The target was an ArsR family transcriptional regulator from the Terrabacteria group.

Target sequence: MKHECETYAINPEKVRHVKDLLDLENPTEVADIFKALSDPTRVKIVFALRVEEAMCVCDLAHVSDMSTATTSHHLRLLYKLGLVRAEKKGKEVYYQLDDDHVRHILDMVFAHQKEGRIRHDEA

Starting minibinder: SEEEMERLLREIERLLRRFNRALADGDARAVYRIGDRLLDVIFDALMLSGGVDDRVFDDIRYTRAAVSAVRAAQ

Predicted complex (target, then binder):
């Protein structure tokens, strides 16, 4: 019984249900979003855009302590993945978080991290 | 430089023609491949010129929106 798992599912109905739903998703694209956010420099950039509605590449470079060229490279990656959008304000290009869904993800990640730190400090 | 910007603008124009053909043909794989290259070149042009060239800025928004629309339809 306990070794049959390698051959057969324990709950075949649950497995089938999840697989059917998973076929409607794109796990690779979702994983790419988390991979993009697994870089501390890109986290600083999206944090800045969460705090300030919009920022140009020059100011984001100062926040992240990187060159404008390096910062632009990070913004390109975020833009391709739909995590940031660009708008023109006069002669400058400003970046924002792409939508409220991205903002909510970041809100939850930072809130979760703070709660974990507080619990660890109290223990 | 002005010469580098002119080269980028010509390359963007060439890539856009191919991109629009791929869209018309319903060739999703070509749309993704050409769209990715197109975004790279447009981003280089934006870095070089900033927001001075309205057409370059419109091209980046068009390109990403078109790729997203094809992806959603798949």
């Amino acid at each position: 019984m306990k070794h049959e798992c390698e051959t057969y599912a324990i709950n075949p109905e649950k497995v089938r249900h999840v697989k059917d739903l998973l076929d409607l998703e794109n796990p690779t694209e979702v994983a790419d979003i988390f991979k993009a956010l697994s870089d501390p420099t890109r986290v600083k950039i999206v944090f800045a855009l969460r705090v300030e509605e919009a920022m140009c590449v020059c100011d984001l470079a100062h926040v992240s302590d990187m060159s404008t060229a390096t910062t632009s490279h990070h913004l390109r990656l975020l833009y391709k993945l739909g995590l940031v959008r660009a708008e023109k304000k006069g002669k400058e290009v400003y970046y924002q978080l792409d939508d409220d869904h991205v903002r909510h993800i970041l809100d939850m990640v930072f809130a979760h991290q703070k709660e974990g730190r507080i619990r660890h400090d109290e223990a | 430089s002005e010469e580098e910007m002119e080269r980028l603008l010509r390359e963007i124009e060439r890539l856009l023609r191919r991109f629009n053909r791929a869209l018309a043909d319903g060739d999703a794989r070509a749309v993704y491949r050409i769209g990715d290259r197109l975004l790279d070149v447009i981003f280089d042009a934006l870095m070089l010129s900033g927001g001075v060239d309205d057409r370059v800025f419109d091209d980046i928004r068009y390109t990403r929106a078109a790729v997203s629309a094809v992806r959603a339809a798949q």

All structures and outcomes below were computed rather than measured, so they remain unverified predictions.

## Mutant 1

The binder was changed from F to T at position 43, M to W at 47 and G to V at 51. In helix 2, F43 had rested on the target's L75, R76, Y79 and Y95, and M47 on its S72. The backbone of loop residue G51 had hydrogen-bonded to the target's K88 and K91.

The mutant scored far below the baseline, the best design so far, and could not be placed reliably. Ring loss, added bulk or a stiffer loop could each have been responsible.

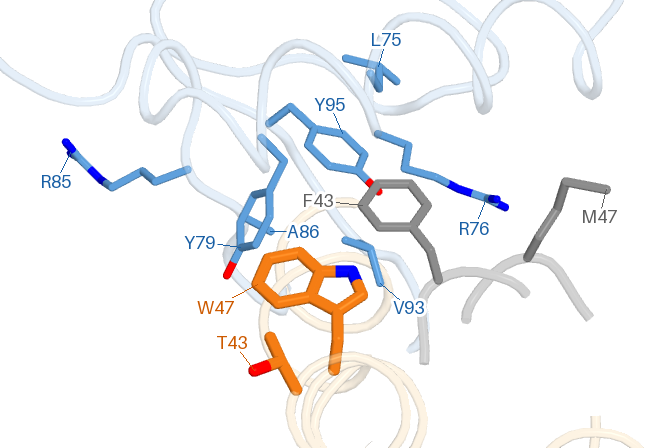
Substitutions at 43 and 47 overlaid on the baseline pose near target L75, R76, Y79 and Y95, with old side chains gray, new ones orange and target residues blue. Throughout, dashed lines are the polar contacts of just the one model drawn; only those that persist from model to model count as bonds in the text.

## Mutant 2

D to F at position 40 replaced a helix 2 acid that formed salt bridges with the target's R76 and K80.

This was expected to hurt badly. No dependable binding mode emerged, probably because a neutral ring cannot balance those positive charges.

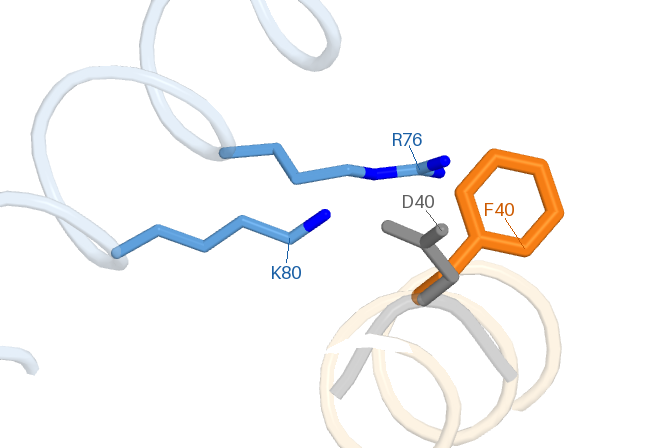
D to F at 40, overlaid on the baseline pose beside target R76 and K80.

## Mutant 3

The substitutions were L to M at position 39, F to D at 57 and R to D at 61. L39 had leaned on the target's K80. In helix 3, F57 had covered target strand residues A86, E87 and K88, while R61 grazed Y79.

The mutant came out behind in the prediction. M39 still met K80, but neither aspartate found a lasting partner, and the binder shifted, losing its D54 salt bridge to target K88. Uncovering the strand may have contributed.

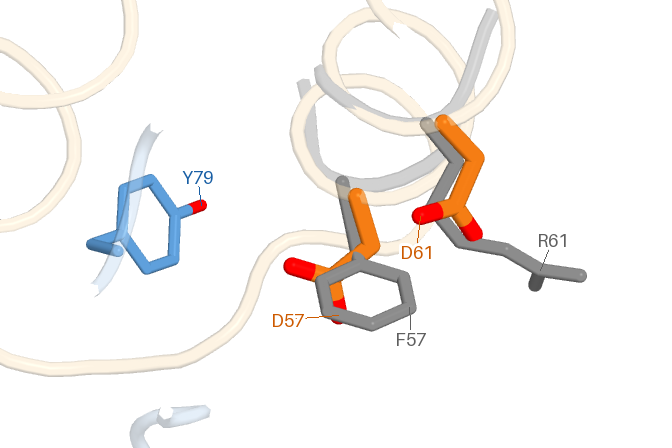
The aspartate substitutions at 57 and 61 near target Y79, with the old binder overlaid on the new pose.

## Mutant 4

R to F at position 61 put a ring where arginine had only brushed the target's Y79.

It scored below the baseline. F61 gained packing against target A86, so the contacts did not explain the decline.

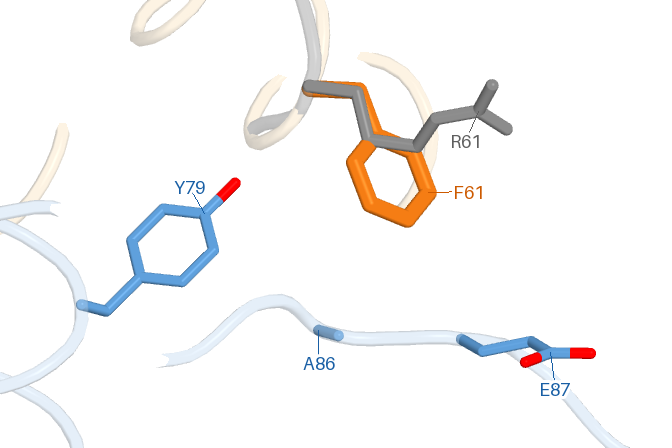
R to F at 61, with target Y79, A86 and E87.

## Mutant 5

D to W at position 36 replaced a helix 2 residue salt-bridged to the target's K80.

The prediction put it far behind, with no trustworthy placement. The lysine likely needed an acidic partner here.

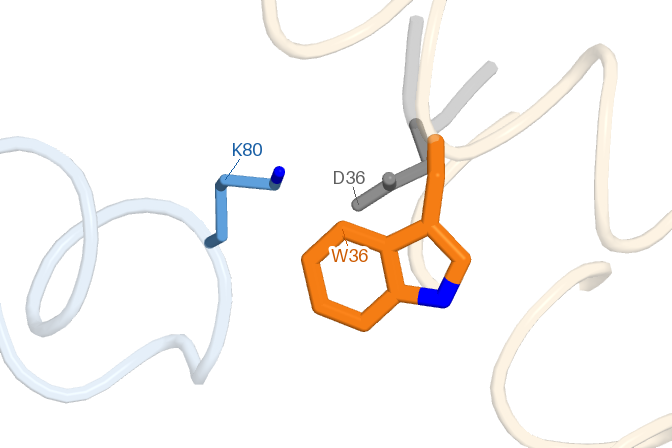
D to W at 36, beside target K80.

## Mutant 6

M to E at position 47 was paired with R to T at 61. The methionine had touched the target's S72, and the arginine had skimmed its Y79.

The pair was expected to help and became the baseline. E47 hydrogen-bonded to S72 and formed a salt bridge with target R76, while T61 stayed peripheral. The binder's V52 gained target K88 and V93, though its F43 left L75 and Y95. An acid plausibly suited this polar, positive patch, but neither substitution was tested alone.

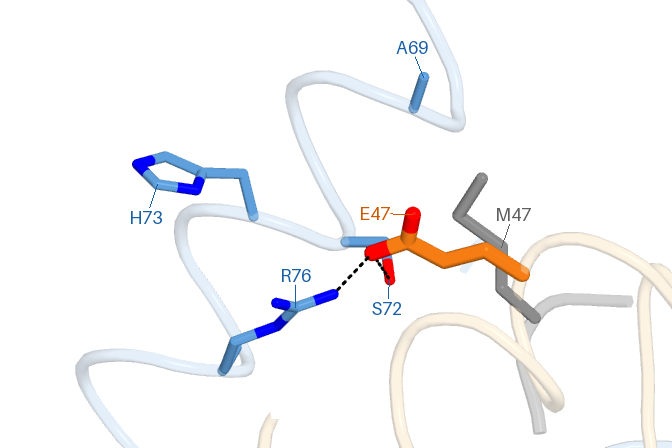
M to E at 47, with target A69, S72, H73 and R76.

## Mutant 7

D to L at position 36 came with F to D at 57. D36 had paired with the target's K80, and F57 had lain across its A86, E87, K88 and V93.

The mutant scored far below the baseline, and its placement was uncertain. Losing the charge pair, the strand packing or both could explain this.

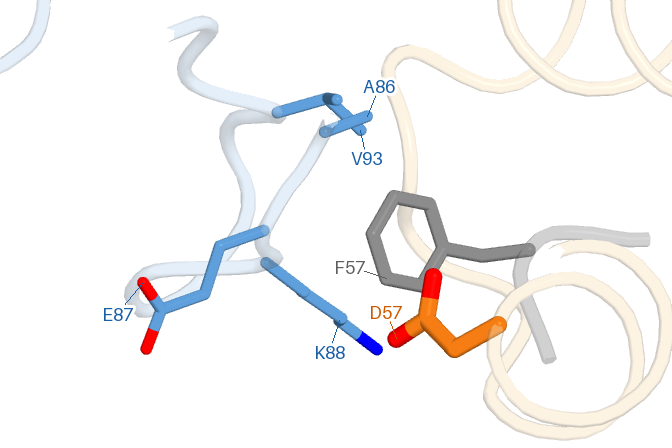
F to D at 57, with target A86, E87, K88 and V93.

## Mutant 8

This mutant carried L to I at position 39, D to S at 40 and R to K at 64. L39 had touched the target's K80, and D40 its R76 and K80. From helix 3, R64 had packed against target Y79, hydrogen-bonded to the backbones of Y79 and V84, and paired with D98.

It came out far behind in the prediction. I39 added Y79, but S40 offered only a hydrogen bond to K80, and K64 missed V84 and D98. The binder's E47 also lost target S72 and R76. The thinner polar network was a likely cause.

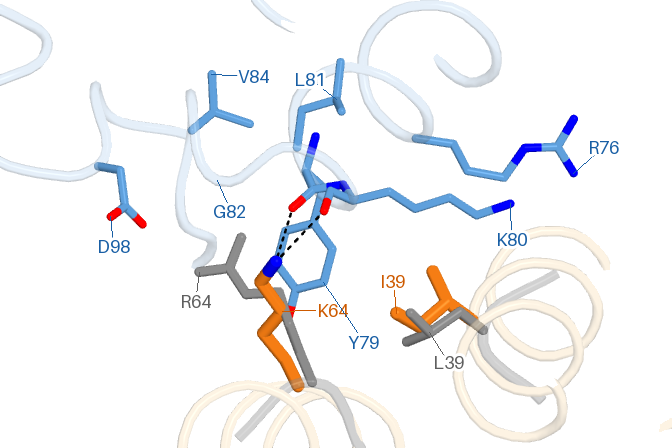
R to K at 64 and L to I at 39, with target Y79, K80, V84 and D98.

## Mutant 9

The changes were D to E at position 44, F to Y at 57 and R to Y at 64. D44, in helix 2, had been salt-bridged to the target's R76. F57 had covered the target strand, and R64 had linked target Y79, V84 and D98.

Together they were expected to hurt greatly. The binder moved, E44 had no stable partner, and Y64 kept only Y79 packing. Y57 hydrogen-bonded to the backbones of A86 and K88, apparently too little to offset the lost salt bridges.

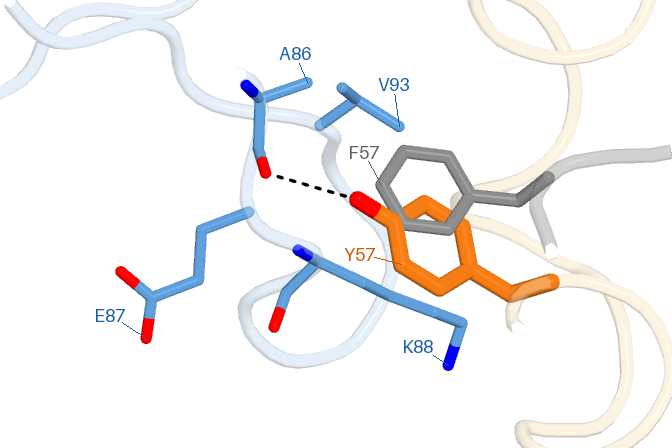
F to Y at 57, with target A86, E87, K88 and V93.

## Mutant 10

F to D at position 43 accompanied G to Q at 51. F43 had sat against the target's R76 and Y79, while G51 now only grazed its K91 and V93.

The result fell far below the baseline, without a credible binding mode. Ring loss was again a suspect, but so was the replacement of the flexible glycine.

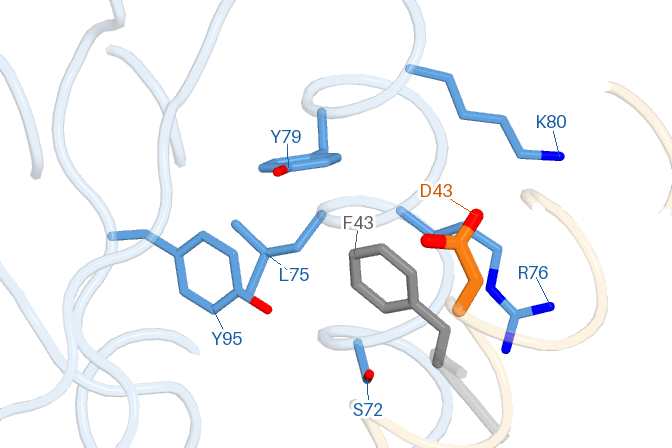
F to D at 43, overlaid on the baseline pose near target R76 and Y79.

## Mutant 11

F to L at position 43 swapped the ring touching the target's R76 and Y79 for a smaller hydrophobic group.

This mutant finished far behind in the prediction. L43 kept R76 but not Y79, and the binder's I60 lost a hydrogen bond to that tyrosine. Hydrophobicity alone seemed insufficient without a ring's reach and flat face.

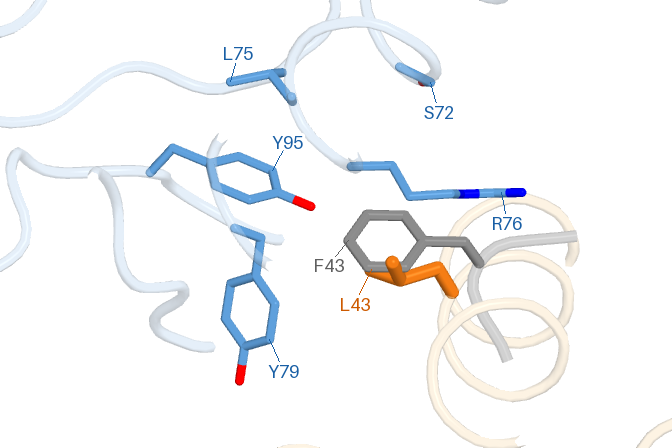
F to L at 43, with target L75, R76, Y79 and Y95.

## Mutant 12

F to W at position 43 enlarged the ring resting on the target's R76 and Y79.

It scored above the baseline and replaced it. W43 kept those contacts, reached target L75 and Y95, and hydrogen-bonded to S72. The indole probably filled the site more fully, outweighing the loss of the salt bridge between binder E47 and R76.

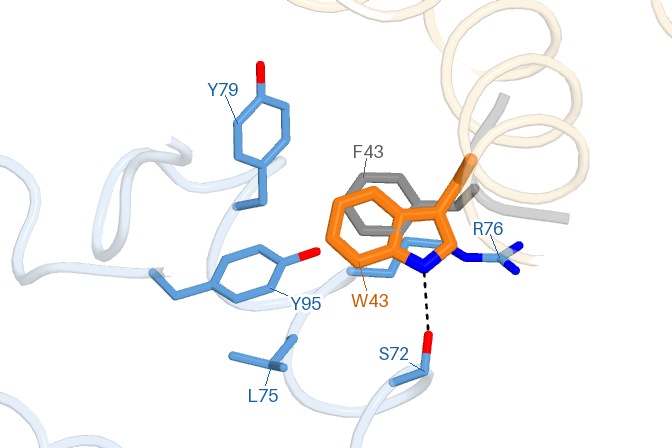
F to W at 43, with target S72, L75, R76, Y79 and Y95.

## Mutant 13

L to Y at position 39 altered a side chain lying against the target's K80.

This was expected to hurt severely. Y39 touched target Y79 as well as K80, but the binder's D40 lost its salt bridge to K80. The bulkier ring may have disturbed that pairing.

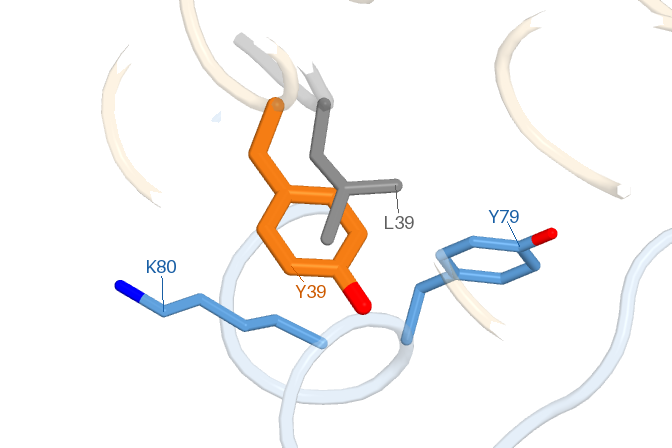
L to Y at 39, with target Y79 and K80.

## Mutant 14

W to F at position 43 joined E to D at 47 and I to M at 60. W43 had spanned the target's S72, L75, R76, Y79 and Y95. E47 had hydrogen-bonded to S72, and I60, in helix 3, had rested on Y79.

The combination came out ahead in the prediction and was carried forward. F43 touched only R76 and Y79, M60 stayed on Y79, and D47 engaged both S72 and R76. The shorter acid may have fitted better, although no substitution could be credited individually.

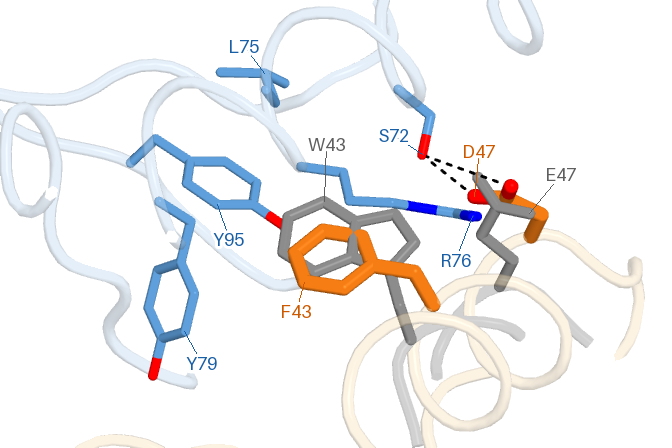
W to F at 43 and E to D at 47, with target S72, R76 and Y79.

## Mutant 15

M to E at position 5 was combined with D to R at 47. M5, in helix 1, had made no lasting target contact, whereas D47 had held the target's S72 and R76.

The mutant scored below the baseline. E5 stayed off the interface, and R47 touched only target A69. The binder's D40 and D44 lost salt bridges to target K80 and R76, respectively. A positive charge near R76 was the likelier cause.

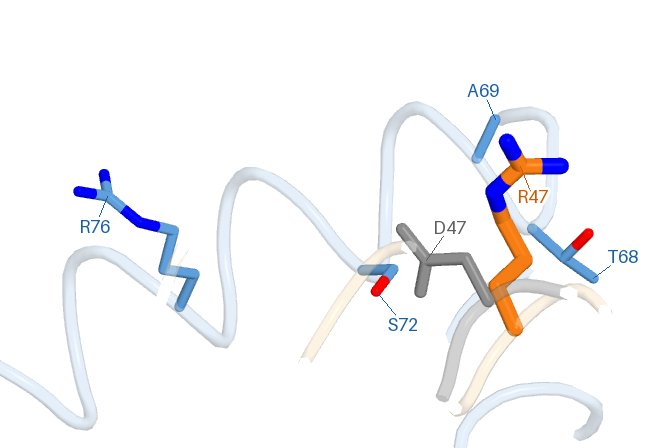
D to R at 47, with target A69, S72 and R76.

## Mutant 16

The substitutions were D to G at position 36, and D to E at both 40 and 47. D36 had engaged the target's K80, D40 its R76 and K80, and D47 its S72 and R76.

The prediction placed this mutant far behind. Both glutamates kept their salt bridges, but E47 lost S72 and G36 hardly reached K80. The missing acid at 36, or glycine's tendency to weaken helices, may have mattered.

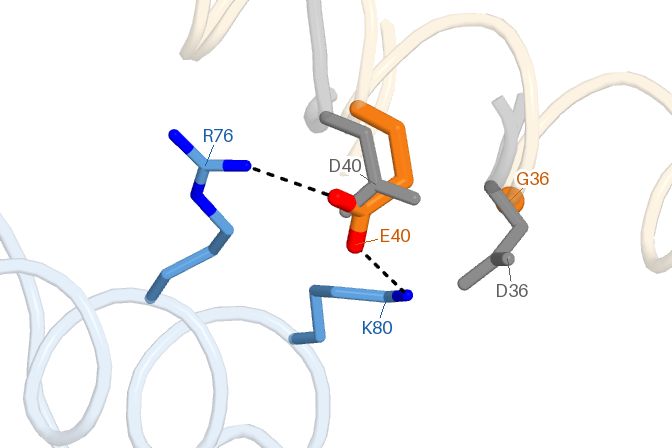
D to E at 40 and D to G at 36, with target R76 and K80.

## Mutant 17

M to V at position 60 came with R to A at 64. Both old residues had touched the target's Y79, and R64 had also held its V84 and D98.

The pair was expected to hurt heavily, and the model found no convincing placement. Alanine could not supply arginine's polar bonds, though the shorter valine may have shared the blame.

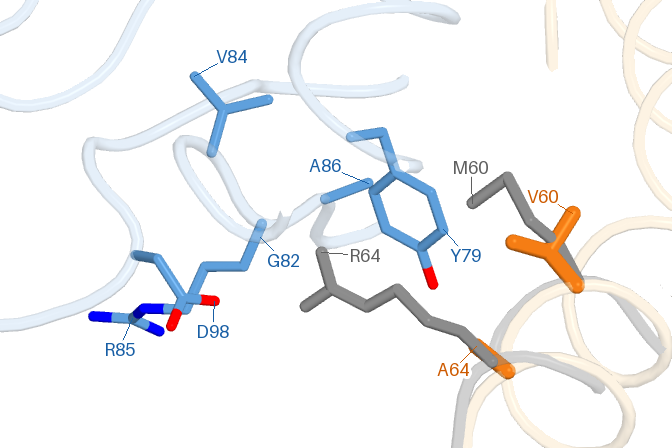
R to A at 64 and M to V at 60, with target Y79, V84 and D98.

## What the predictions favored

Mutant 14 was the best overall and scored far above the start, with a confidently modelled interface. It retained M to D at position 47, I to M at 60 and R to T at 61.

Final sequence: SEEEMERLLREIERLLRRFNRALADGDARAVYRIGDRLLDVIFDALDLSGGVDDRVFDDMTYTRAAVSAVRAAQ

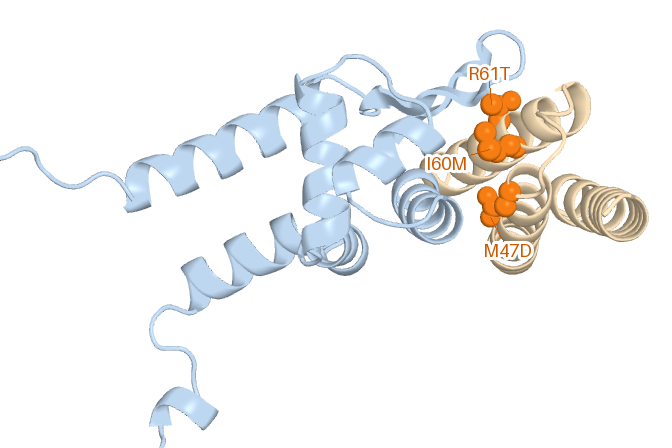
The final complex, with the target pale blue, the binder pale orange and the side chains that differ from the start as orange spheres.

The predictions favored an acidic face on binder helix 2, with aspartates at 36, 40, 44 and 47 meeting the target's R76 and K80, and D47 also bonding to S72. Position 43 called for an aromatic ring, F or W, against target R76 and Y79, while leucine suited 39.

Beyond that helix, the binder's V52 and F57 covered the target's strands, and M60 rested on Y79. Binder D54 and R71 paired with target K88 and E29, though neither was varied. Arginine appeared best at 64, linking target Y79, V84 and D98, but it was only ever replaced alongside other substitutions.

The predictions argued against neutralizing the acids at 36 or 40, losing the ring at 43, and placing tyrosine at 39 or phenylalanine at 61. With less certainty, they also disfavored arginine at 47, aspartate at 57 and replacing G51. Extra packing was seldom expected to help when an existing salt bridge was lost, with tryptophan at 43 the exception.